Antibody mutations against a YxeA family protein from Lactococcus

A methionine sits on a helix near the C terminus of our target, a YxeA family protein from Lactococcus, and both chains of an antibody Fv close around it. Every structure here is a prediction, and every outcome comes from scoring those modelled interfaces, not from measurement.

Target sequence: MKKLGIFIASLLIIGGASFTWYSIDYGGSYYYAKILDDGTKKVSTTQVDKIWYTFSYQEEAYSENGKVKNINFTANRNLRHGAYLRLTYNYRKGVTKWEEVKKSDIPEKALNNLKMEELENS

Starting antibody: VH: QVQLQESGPGLVKPSETLSLTCSISGVSVSDAFWSWIRQSPGKGLEWIGYIFPDGTINYNPSLKSRLTISVDTSKNQFSLKITSVTAADTAVYYCASRELVRGQLKEYWGQGTPVTVSS VL: EIVLTQSPATLSVSPGGRASLSCRASQSIGNLLSWYQQKPGQAPRLVIYGKLKRATDISPRFSGSRSGTDFNLTISRMQSGDFAVYFCQQSNYDGSTFGQGTKLEIK

Backbone model:
Amino acid sequence: MKKLGIFIASLLIIGGASFTWYSIDYGGSYYYAKILDDGTKKVSTTQVDKIWYTFSYQEEAYSENGKVKNINFTANRNLRHGAYLRLTYNYRKGVTKWEEVKKSDIPEKALNNLKMEELENS
Amino acid sequence: QVQLQESGPGLVKPSETLSLTCSISGVSVSDAFWSWIRQSPGKGLEWIGYIFPDGTINYNPSLKSRLTISVDTSKNQFSLKITSVTAADTAVYYCASRELVRGQLKEYWGQGTPVTVSS
Amino acid sequence: EIVLTQSPATLSVSPGGRASLSCRASQSIGNLLSWYQQKPGQAPRLVIYGKLKRATDISPRFSGSRSGTDFNLTISRMQSGDFAVYFCQQSNYDGSTFGQGTKLEIK
Repeated sequence: MKKLGIFIASLLIIGGASFTWYSIDYGGSYYYAKILDDGTKKVSTTQVDKIWYTFSYQEEAYSENGKVKNINFTANRNLRHGAYLRLTYNYRKGVTKWEEVKKSDIPEKALNNLKMEELENS
Repeated sequence: QVQLQESGPGLVKPSETLSLTCSISGVSVSDAFWSWIRQSPGKGLEWIGYIFPDGTINYNPSLKSRLTISVDTSKNQFSLKITSVTAADTAVYYCASRELVRGQLKEYWGQGTPVTVSS
Repeated sequence: EIVLTQSPATLSVSPGGRASLSCRASQSIGNLLSWYQQKPGQAPRLVIYGKLKRATDISPRFSGSRSGTDFNLTISRMQSGDFAVYFCQQSNYDGSTFGQGTKLEIK
């Protein structure tokens, strides 16, 4: 009975630690930005001299709580001017996903900062 | 041309309500971003609150419980009320607006109206 | 609350000289910082806004710069009309705040 209790407690500790580790490596938080300009075009060459283009963006993006972060991400084409993006940011990996969202999908605190930025940065 | 003019009583007794009006010409009150700012000798410039064109209002958190900002579209006016005033509310009060005209930001300020809170 | 700390409190510059004014934010504010000029008896006047853009009718002698949470206003070739008090302002969702001001005076 005491050895079984210790075994079960050990499994719970291992399970908790594994979930925490997984969350750090694969979890993310949302940041919202508006695209006003083209990205910076970057040229890459593959091992067989094939030319690839990526577009680098550096944006002031706002969390669900309205906090601002300067976020870098890439796209395989220039994004539409005026698009609102939701960026999935992992603290270790950076931006792991971006997707266009409607203005109505943006949390109020982030939207308020974006509206102020639009007014000032048209 | 956009012009802003603050009006209201220059002297208000403690515990009473300060009430100011910003009269607007040259643009509709519903089309621009509006704000109230005050300036006191001891505390400098202090933001009171603002309204986005979509009607969203944001108040200074330290003043929020005493503030009402409102719009009268029929008179083209923007108003401020501060309840339960104290000497700390003594300041010059400004209304201001921002609008984007042909890709350039234009900001307009009223001349300012002094308000003293005194017995 | 986001605190803006301006330095120096007073800056003396000779006519024709160059002034550099500092504004430091207590946390990240992105590009939502503006600079204002105020002369005695007048309302503040917008000088720099947004992504360091000059406001309408502001001389190219005025320029802004940013490094993280540190912002600077630079005025080249100082003229008599440039001696005033300068304020920075941030406009994040949690409320706008102003710096305490830098007085720019003739040396």

Numbering is sequential along each chain. Antibody residues carry VH or VL, and unlabelled residues belong to the target.

That methionine is Met116, surrounded by VH Phe33, VH Tyr50, VH Phe52, VL Leu32 and VL Ser91. Nearby, VH Asp54 pairs with Lys115 and VH Arg98 with Glu120. Beside the helix lie strands carrying Glu60, Tyr62 and Val68. We compare each candidate with the parent sequence, the best design so far.

1. With VL N92Y, predicted affinity increases. The asparagine in CDR-L3 only grazes Tyr62 and Asn113. Tyrosine rests against both, reaches Val68, and hydrogen-bonds to the backbone of Gly66 and Val68. A ring with a polar tip seems well suited to this mix of side chains and exposed backbone. This becomes the parent sequence.

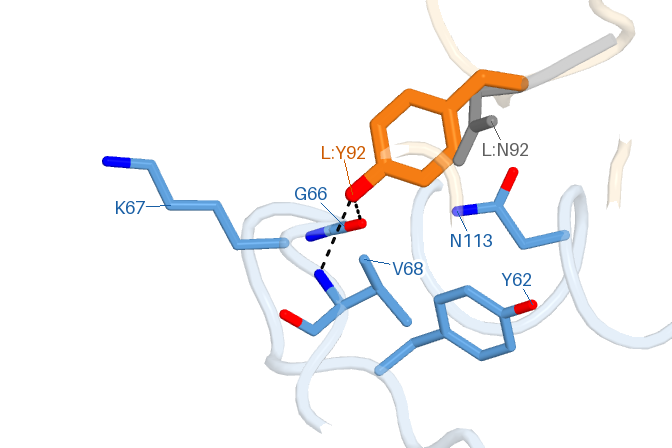
VL N92Y near Tyr62, Gly66, Val68 and Asn113, with the old side chain gray, the new one orange and target residues blue. These views use one predicted model apiece and draw its polar contacts as dashes; the text counts only contacts that most of the models share.

2. VL L33F/Y93N is favored by the calculation. VL position 33 makes no steady target contact before or after. At VL 93, asparagine gives up tyrosine's contacts with Asn65, Lys109 and Asn112 but adds a side-chain hydrogen bond to Asn113, while neighboring VL Asp94 gains one to Asn112. This candidate alone cannot divide the credit. Both mutations are carried forward.

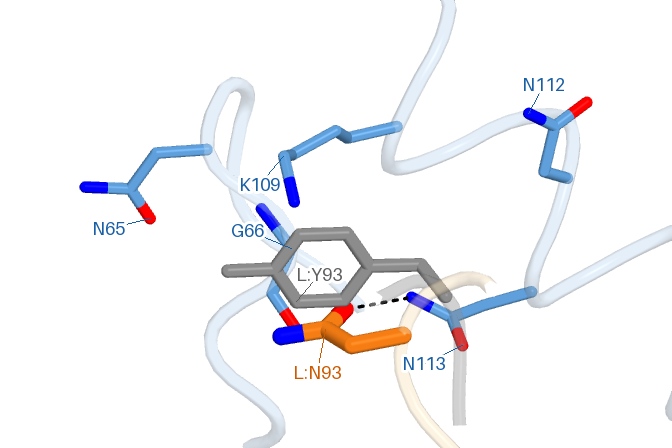
VL Y93N beside Gly66, Lys109, Asn112 and Asn113.

3. VH L100K/VL L32K scores below the parent sequence. VH Lys100 trades leucine's contact with Ser122 for backbone bonds to Glu118 and Asn121. VL Lys32 adds a salt bridge to Glu117 and a hydrogen bond to Tyr62. However, VL Ser91 leaves Met116 and VL Asp94 loses its bond to Asn112. Either lysine could be responsible, and we keep neither.

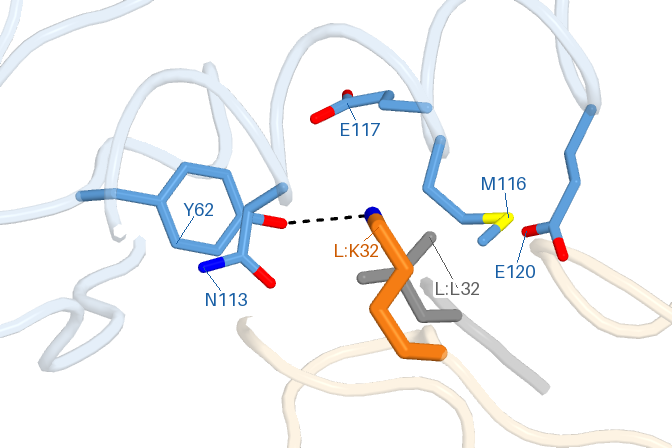
VL L32K among Tyr62, Asn113, Met116 and Glu117.

4. The reversion VL N93Y gives a predicted loss. Tyrosine regains Lys109, but the side-chain bond to Asn113 disappears, as does the hold of VL Asp94 on Asn112. Because VL Phe33 is still present, this isolates a benefit of VL Asn93, which stays.

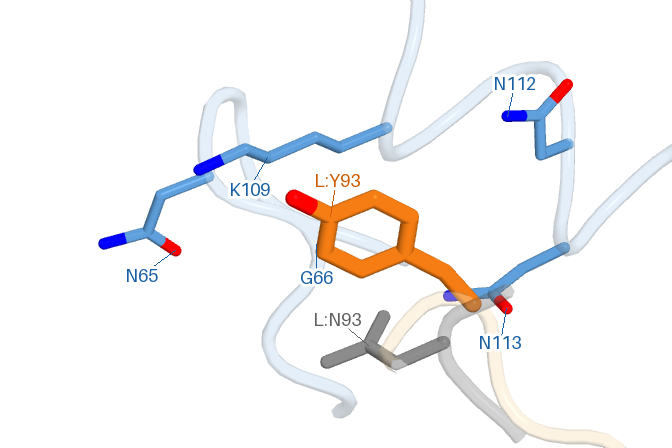
VL N93Y with Gly66, Lys109, Asn112 and Asn113.

5. VH T56Y leaves predicted affinity about unchanged. In CDR-H2, threonine's hydrogen bond to Lys115 gives way to a ring lying against Asn112, apparently an even trade. The parent sequence stands.

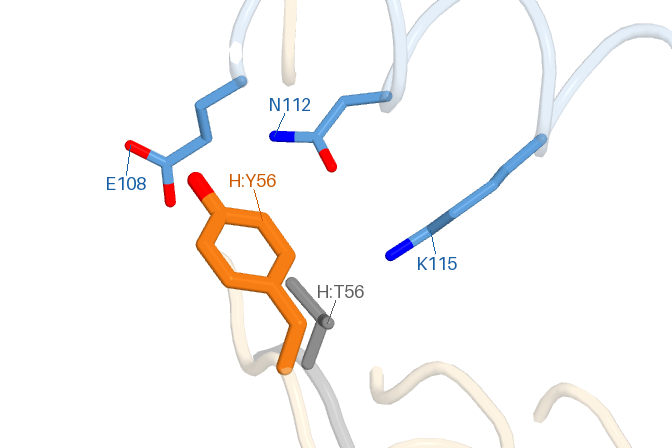
VH T56Y near Asn112 and Lys115.

6. VL Y49D scores about level with the parent sequence. This framework tyrosine leans on Glu120, whereas aspartate touches Asn121 and hydrogen-bonds to Ser122. VH Arg98 and VH Leu105 also settle against Glu120. Placing a negative charge near that glutamate may cancel the benefit, and the mutation is not kept.

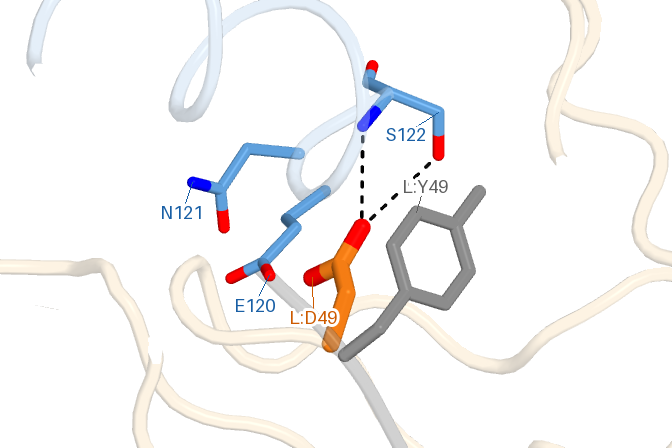
VL Y49D by Glu120, Asn121 and Ser122.

7. With VL G50R, predicted affinity decreases sharply. The CDR-L2 glycine hardly reaches Glu120, while arginine lies along Glu117, Glu120 and Asn121, hydrogen-bonding to the last. These added contacts do not explain the drop, though crowding might. Glycine stays.

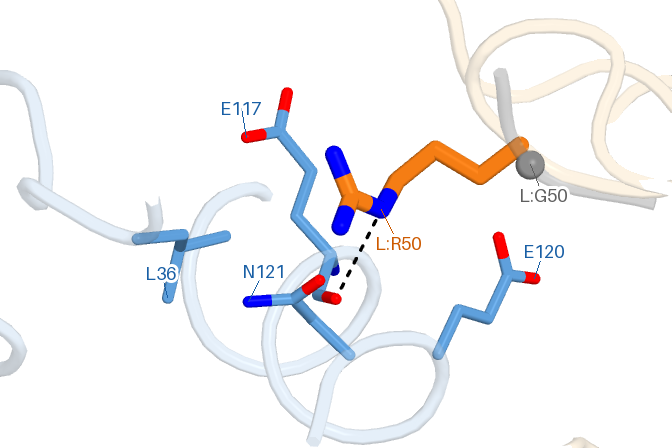
VL G50R facing Glu117, Glu120 and Asn121.

8. VL L32F is strongly disfavored by the calculation. The ring keeps the CDR-L1 leucine's contacts with Asn113, Met116 and Glu117 and adds Tyr62. But VL Tyr92 loses Tyr62, VL Arg66 loses its salt bridge to Glu60, and VL Asp94 no longer bonds to Asn112. The extra bulk probably displaces its neighbors, so we retain leucine.

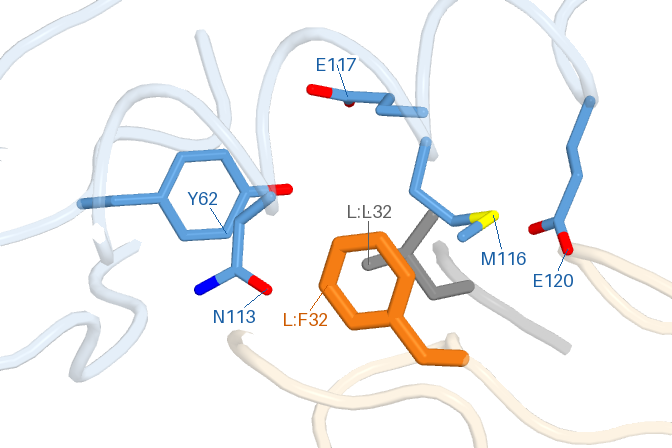
VL L32F among Tyr62, Asn113, Met116 and Glu117.

9. VH D54Y/VL N93E is much less likely to bind, by the model. The mutations remove the aspartate that pairs with Lys115 and the asparagine that bonds to Asn113. The complex cannot be placed reliably, so we can neither read new contacts nor blame one mutation. Both are dropped.

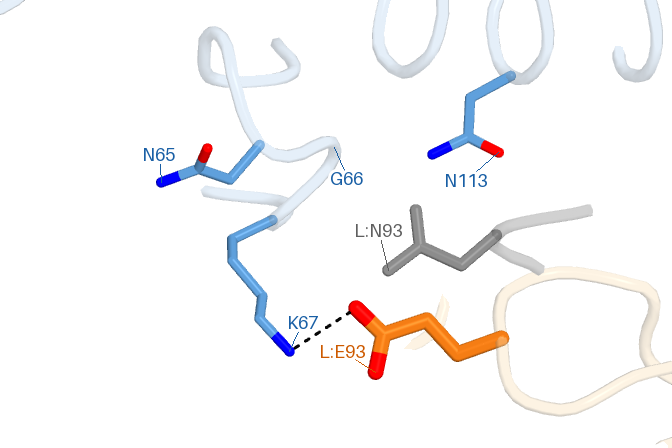
VL N93E with Asn65, Gly66, Lys67 and Asn113.

10. VL G50S brings a predicted loss. Serine adds a hydrogen bond to Glu120, so again the local contacts offer no explanation. With both a small and a large side chain faring worse, we can infer that this spot needs glycine's compactness or backbone freedom, and we keep it.

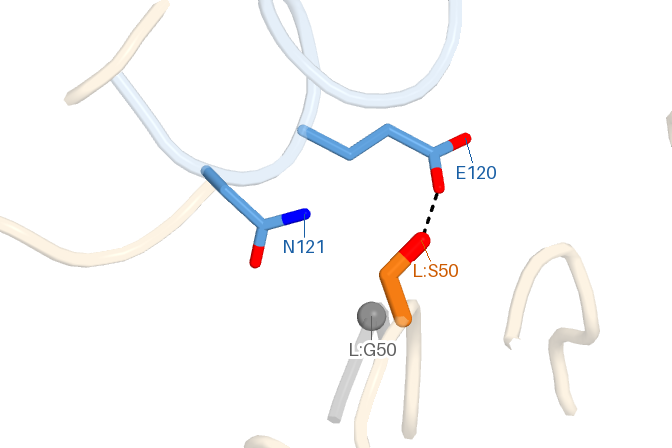
VL G50S next to Glu120 and Asn121.

11. For VL N93D, predicted affinity decreases. Aspartate forms a salt bridge with Lys109 but loses the Gly66 contact and the side-chain bond to Asn113. As with tyrosine here, VL Asp94 lets go of Asn112. The neutral amide, which can both donate and accept hydrogen bonds, seems to support this network better and is retained.

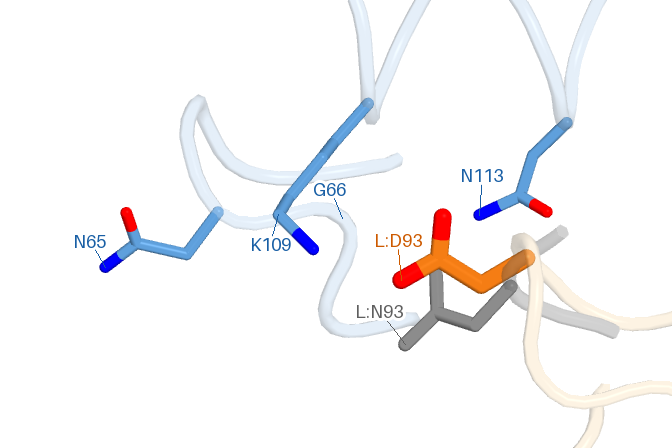
VL N93D near Gly66, Lys109 and Asn113.

12. VH Y50I scores far below the parent sequence. Tyrosine presses against Met116, which the shorter isoleucine scarcely reaches. VH Phe33 also loses Met116, and VH Phe52 loses Leu119. The ring probably holds together the aromatic wall around the methionine, and it stays.

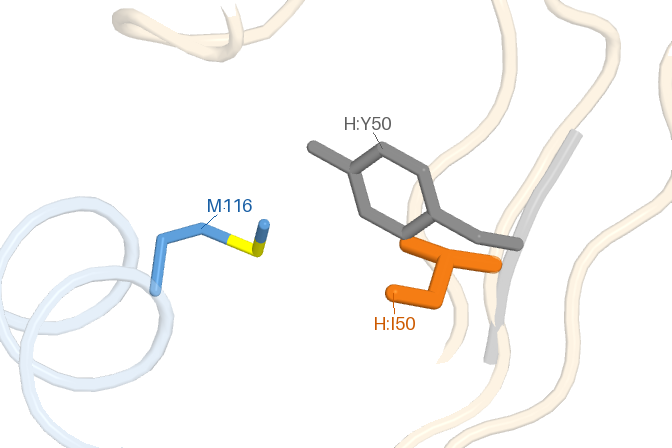
VH Y50I beside Met116.

13. VH R98K/L105Y is disfavored by the calculation. In CDR-H3, lysine preserves the salt bridge to Glu120, and tyrosine covers Leu119 and Glu120 where leucine only brushes Leu119. Meanwhile, VH Tyr50 and VH Phe52 both come away from Met116. That may be the cost, though we cannot assign it to either mutation. Neither is kept.

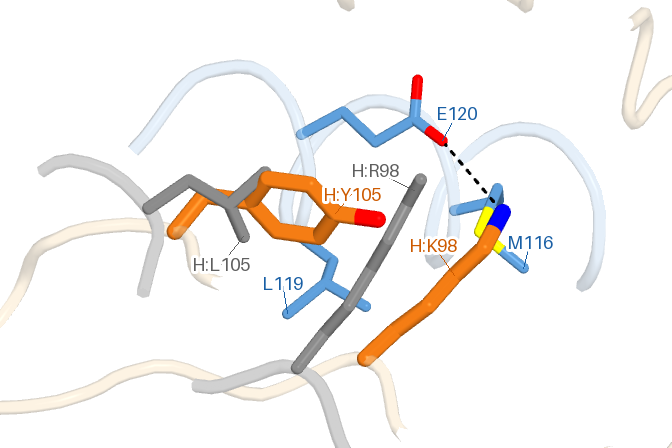
VH R98K/L105Y with Met116, Leu119 and Glu120.

14. VH T56G/VL Y92N is less likely to bind, by the model. Glycine gives up the hydrogen bond to Lys115, and asparagine surrenders tyrosine's grip on Tyr62, Gly66 and Val68. The result agrees with our first candidate, although the glycine may contribute too. The parent sequence stands.

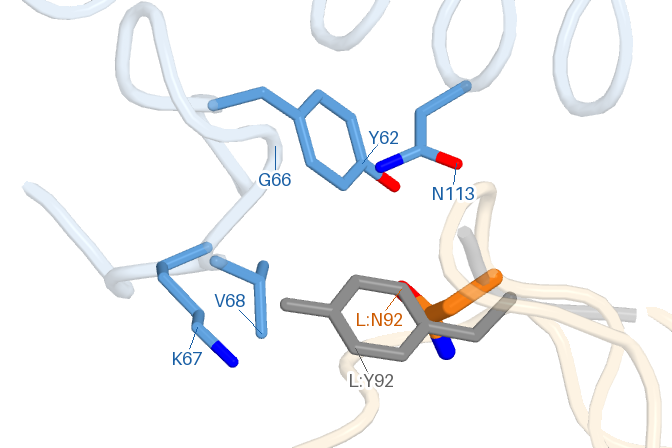
VL Y92N near Tyr62, Gly66, Val68 and Asn113.

15. VL L32R scores below the parent sequence. Arginine still touches Met116 and forms a salt bridge with Glu120, but it leaves Asn113 and Glu117. The bond from VL Asp94 to Asn112 breaks, as in the lysine and phenylalanine candidates. Leucine's modest size seems to fit best, and we keep it.

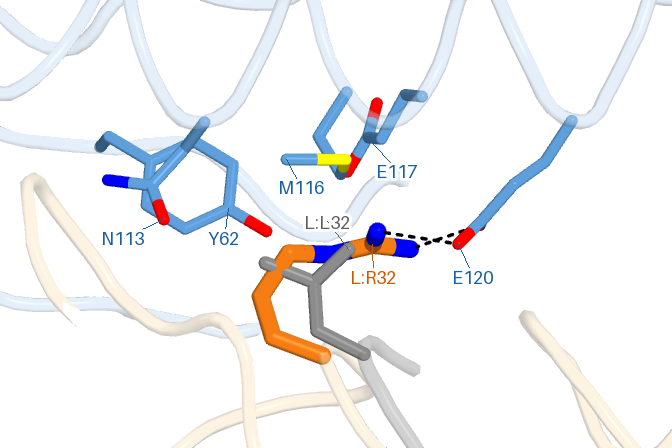
VL L32R among Asn113, Met116, Glu117 and Glu120.

16. With VH F52Q comes a predicted loss. Phenylalanine spans Lys115, Met116 and Leu119, whereas glutamine merely skims Asn112 and Lys115. VH Thr56 also loses its bond to Lys115. This greasy face of the helix appears to need a broad nonpolar partner, so phenylalanine remains.

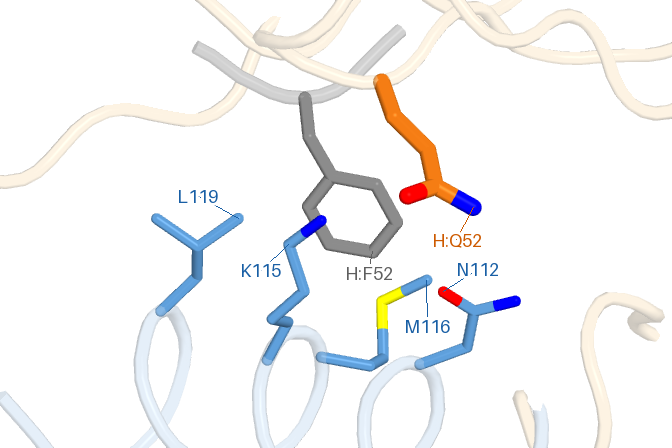
VH F52Q with Asn112, Lys115, Met116 and Leu119.

17. With VL Y49N, predicted affinity increases. In place of tyrosine leaning on Glu120, asparagine hydrogen-bonds to that residue's backbone and touches Asn121. VH Arg98 and VH Leu105 close in on Glu120, as they do with aspartate here. The amide plausibly allows this closer fit without adding a negative charge. We carry it forward.

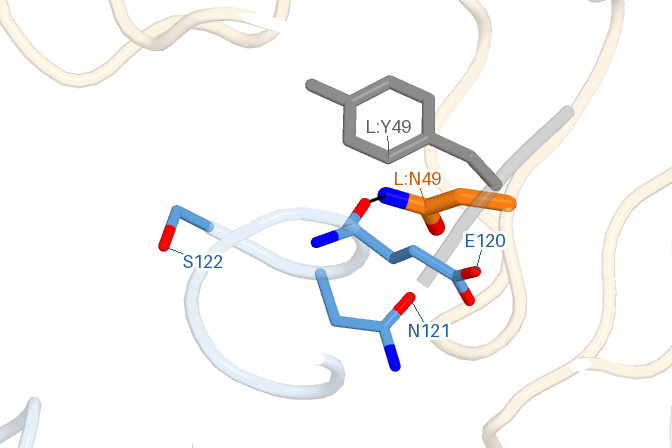
VL Y49N by Glu120, Asn121 and Ser122.

That candidate is the best overall. It carries VL L33F/Y49N/N92Y/Y93N with VH unchanged, has a confidently modelled interface, and scores far above the starting antibody.

Final antibody: VH: QVQLQESGPGLVKPSETLSLTCSISGVSVSDAFWSWIRQSPGKGLEWIGYIFPDGTINYNPSLKSRLTISVDTSKNQFSLKITSVTAADTAVYYCASRELVRGQLKEYWGQGTPVTVSS VL: EIVLTQSPATLSVSPGGRASLSCRASQSIGNLFSWYQQKPGQAPRLVINGKLKRATDISPRFSGSRSGTDFNLTISRMQSGDFAVYFCQQSYNDGSTFGQGTKLEIK

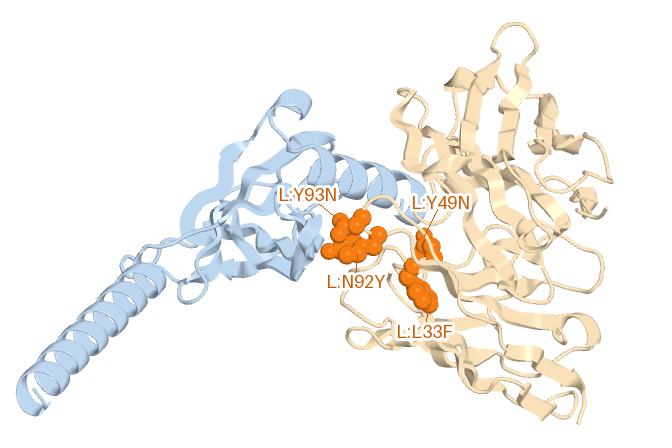
The whole final complex, with the target pale blue, the antibody pale orange and side chains that differ from the start as orange spheres.

So what does this target want? The predictions favor aromatic cover for Met116 and Leu119, from VH Tyr50 and VH Phe52 alongside VH Phe33, with a compact leucine at VL 32. They favor tyrosine at VL 92, reaching Tyr62 and the backbone of Gly66 and Val68. Neutral amides do best at VL 93, facing Asn113, and at VL 49, facing the end of the helix. The best design also keeps VL Asp94 on Asn112 and the salt bridges to Lys115, Glu120 and Glu60, though their individual worth is not isolated.

The predictions disfavor adding a side chain at VL 50, bulk or positive charge at VL 32, tyrosine or aspartate at VL 93, and loss of the rings around Met116. A new salt bridge is no guarantee of a predicted gain, so with every mutation, check what its neighbors give up.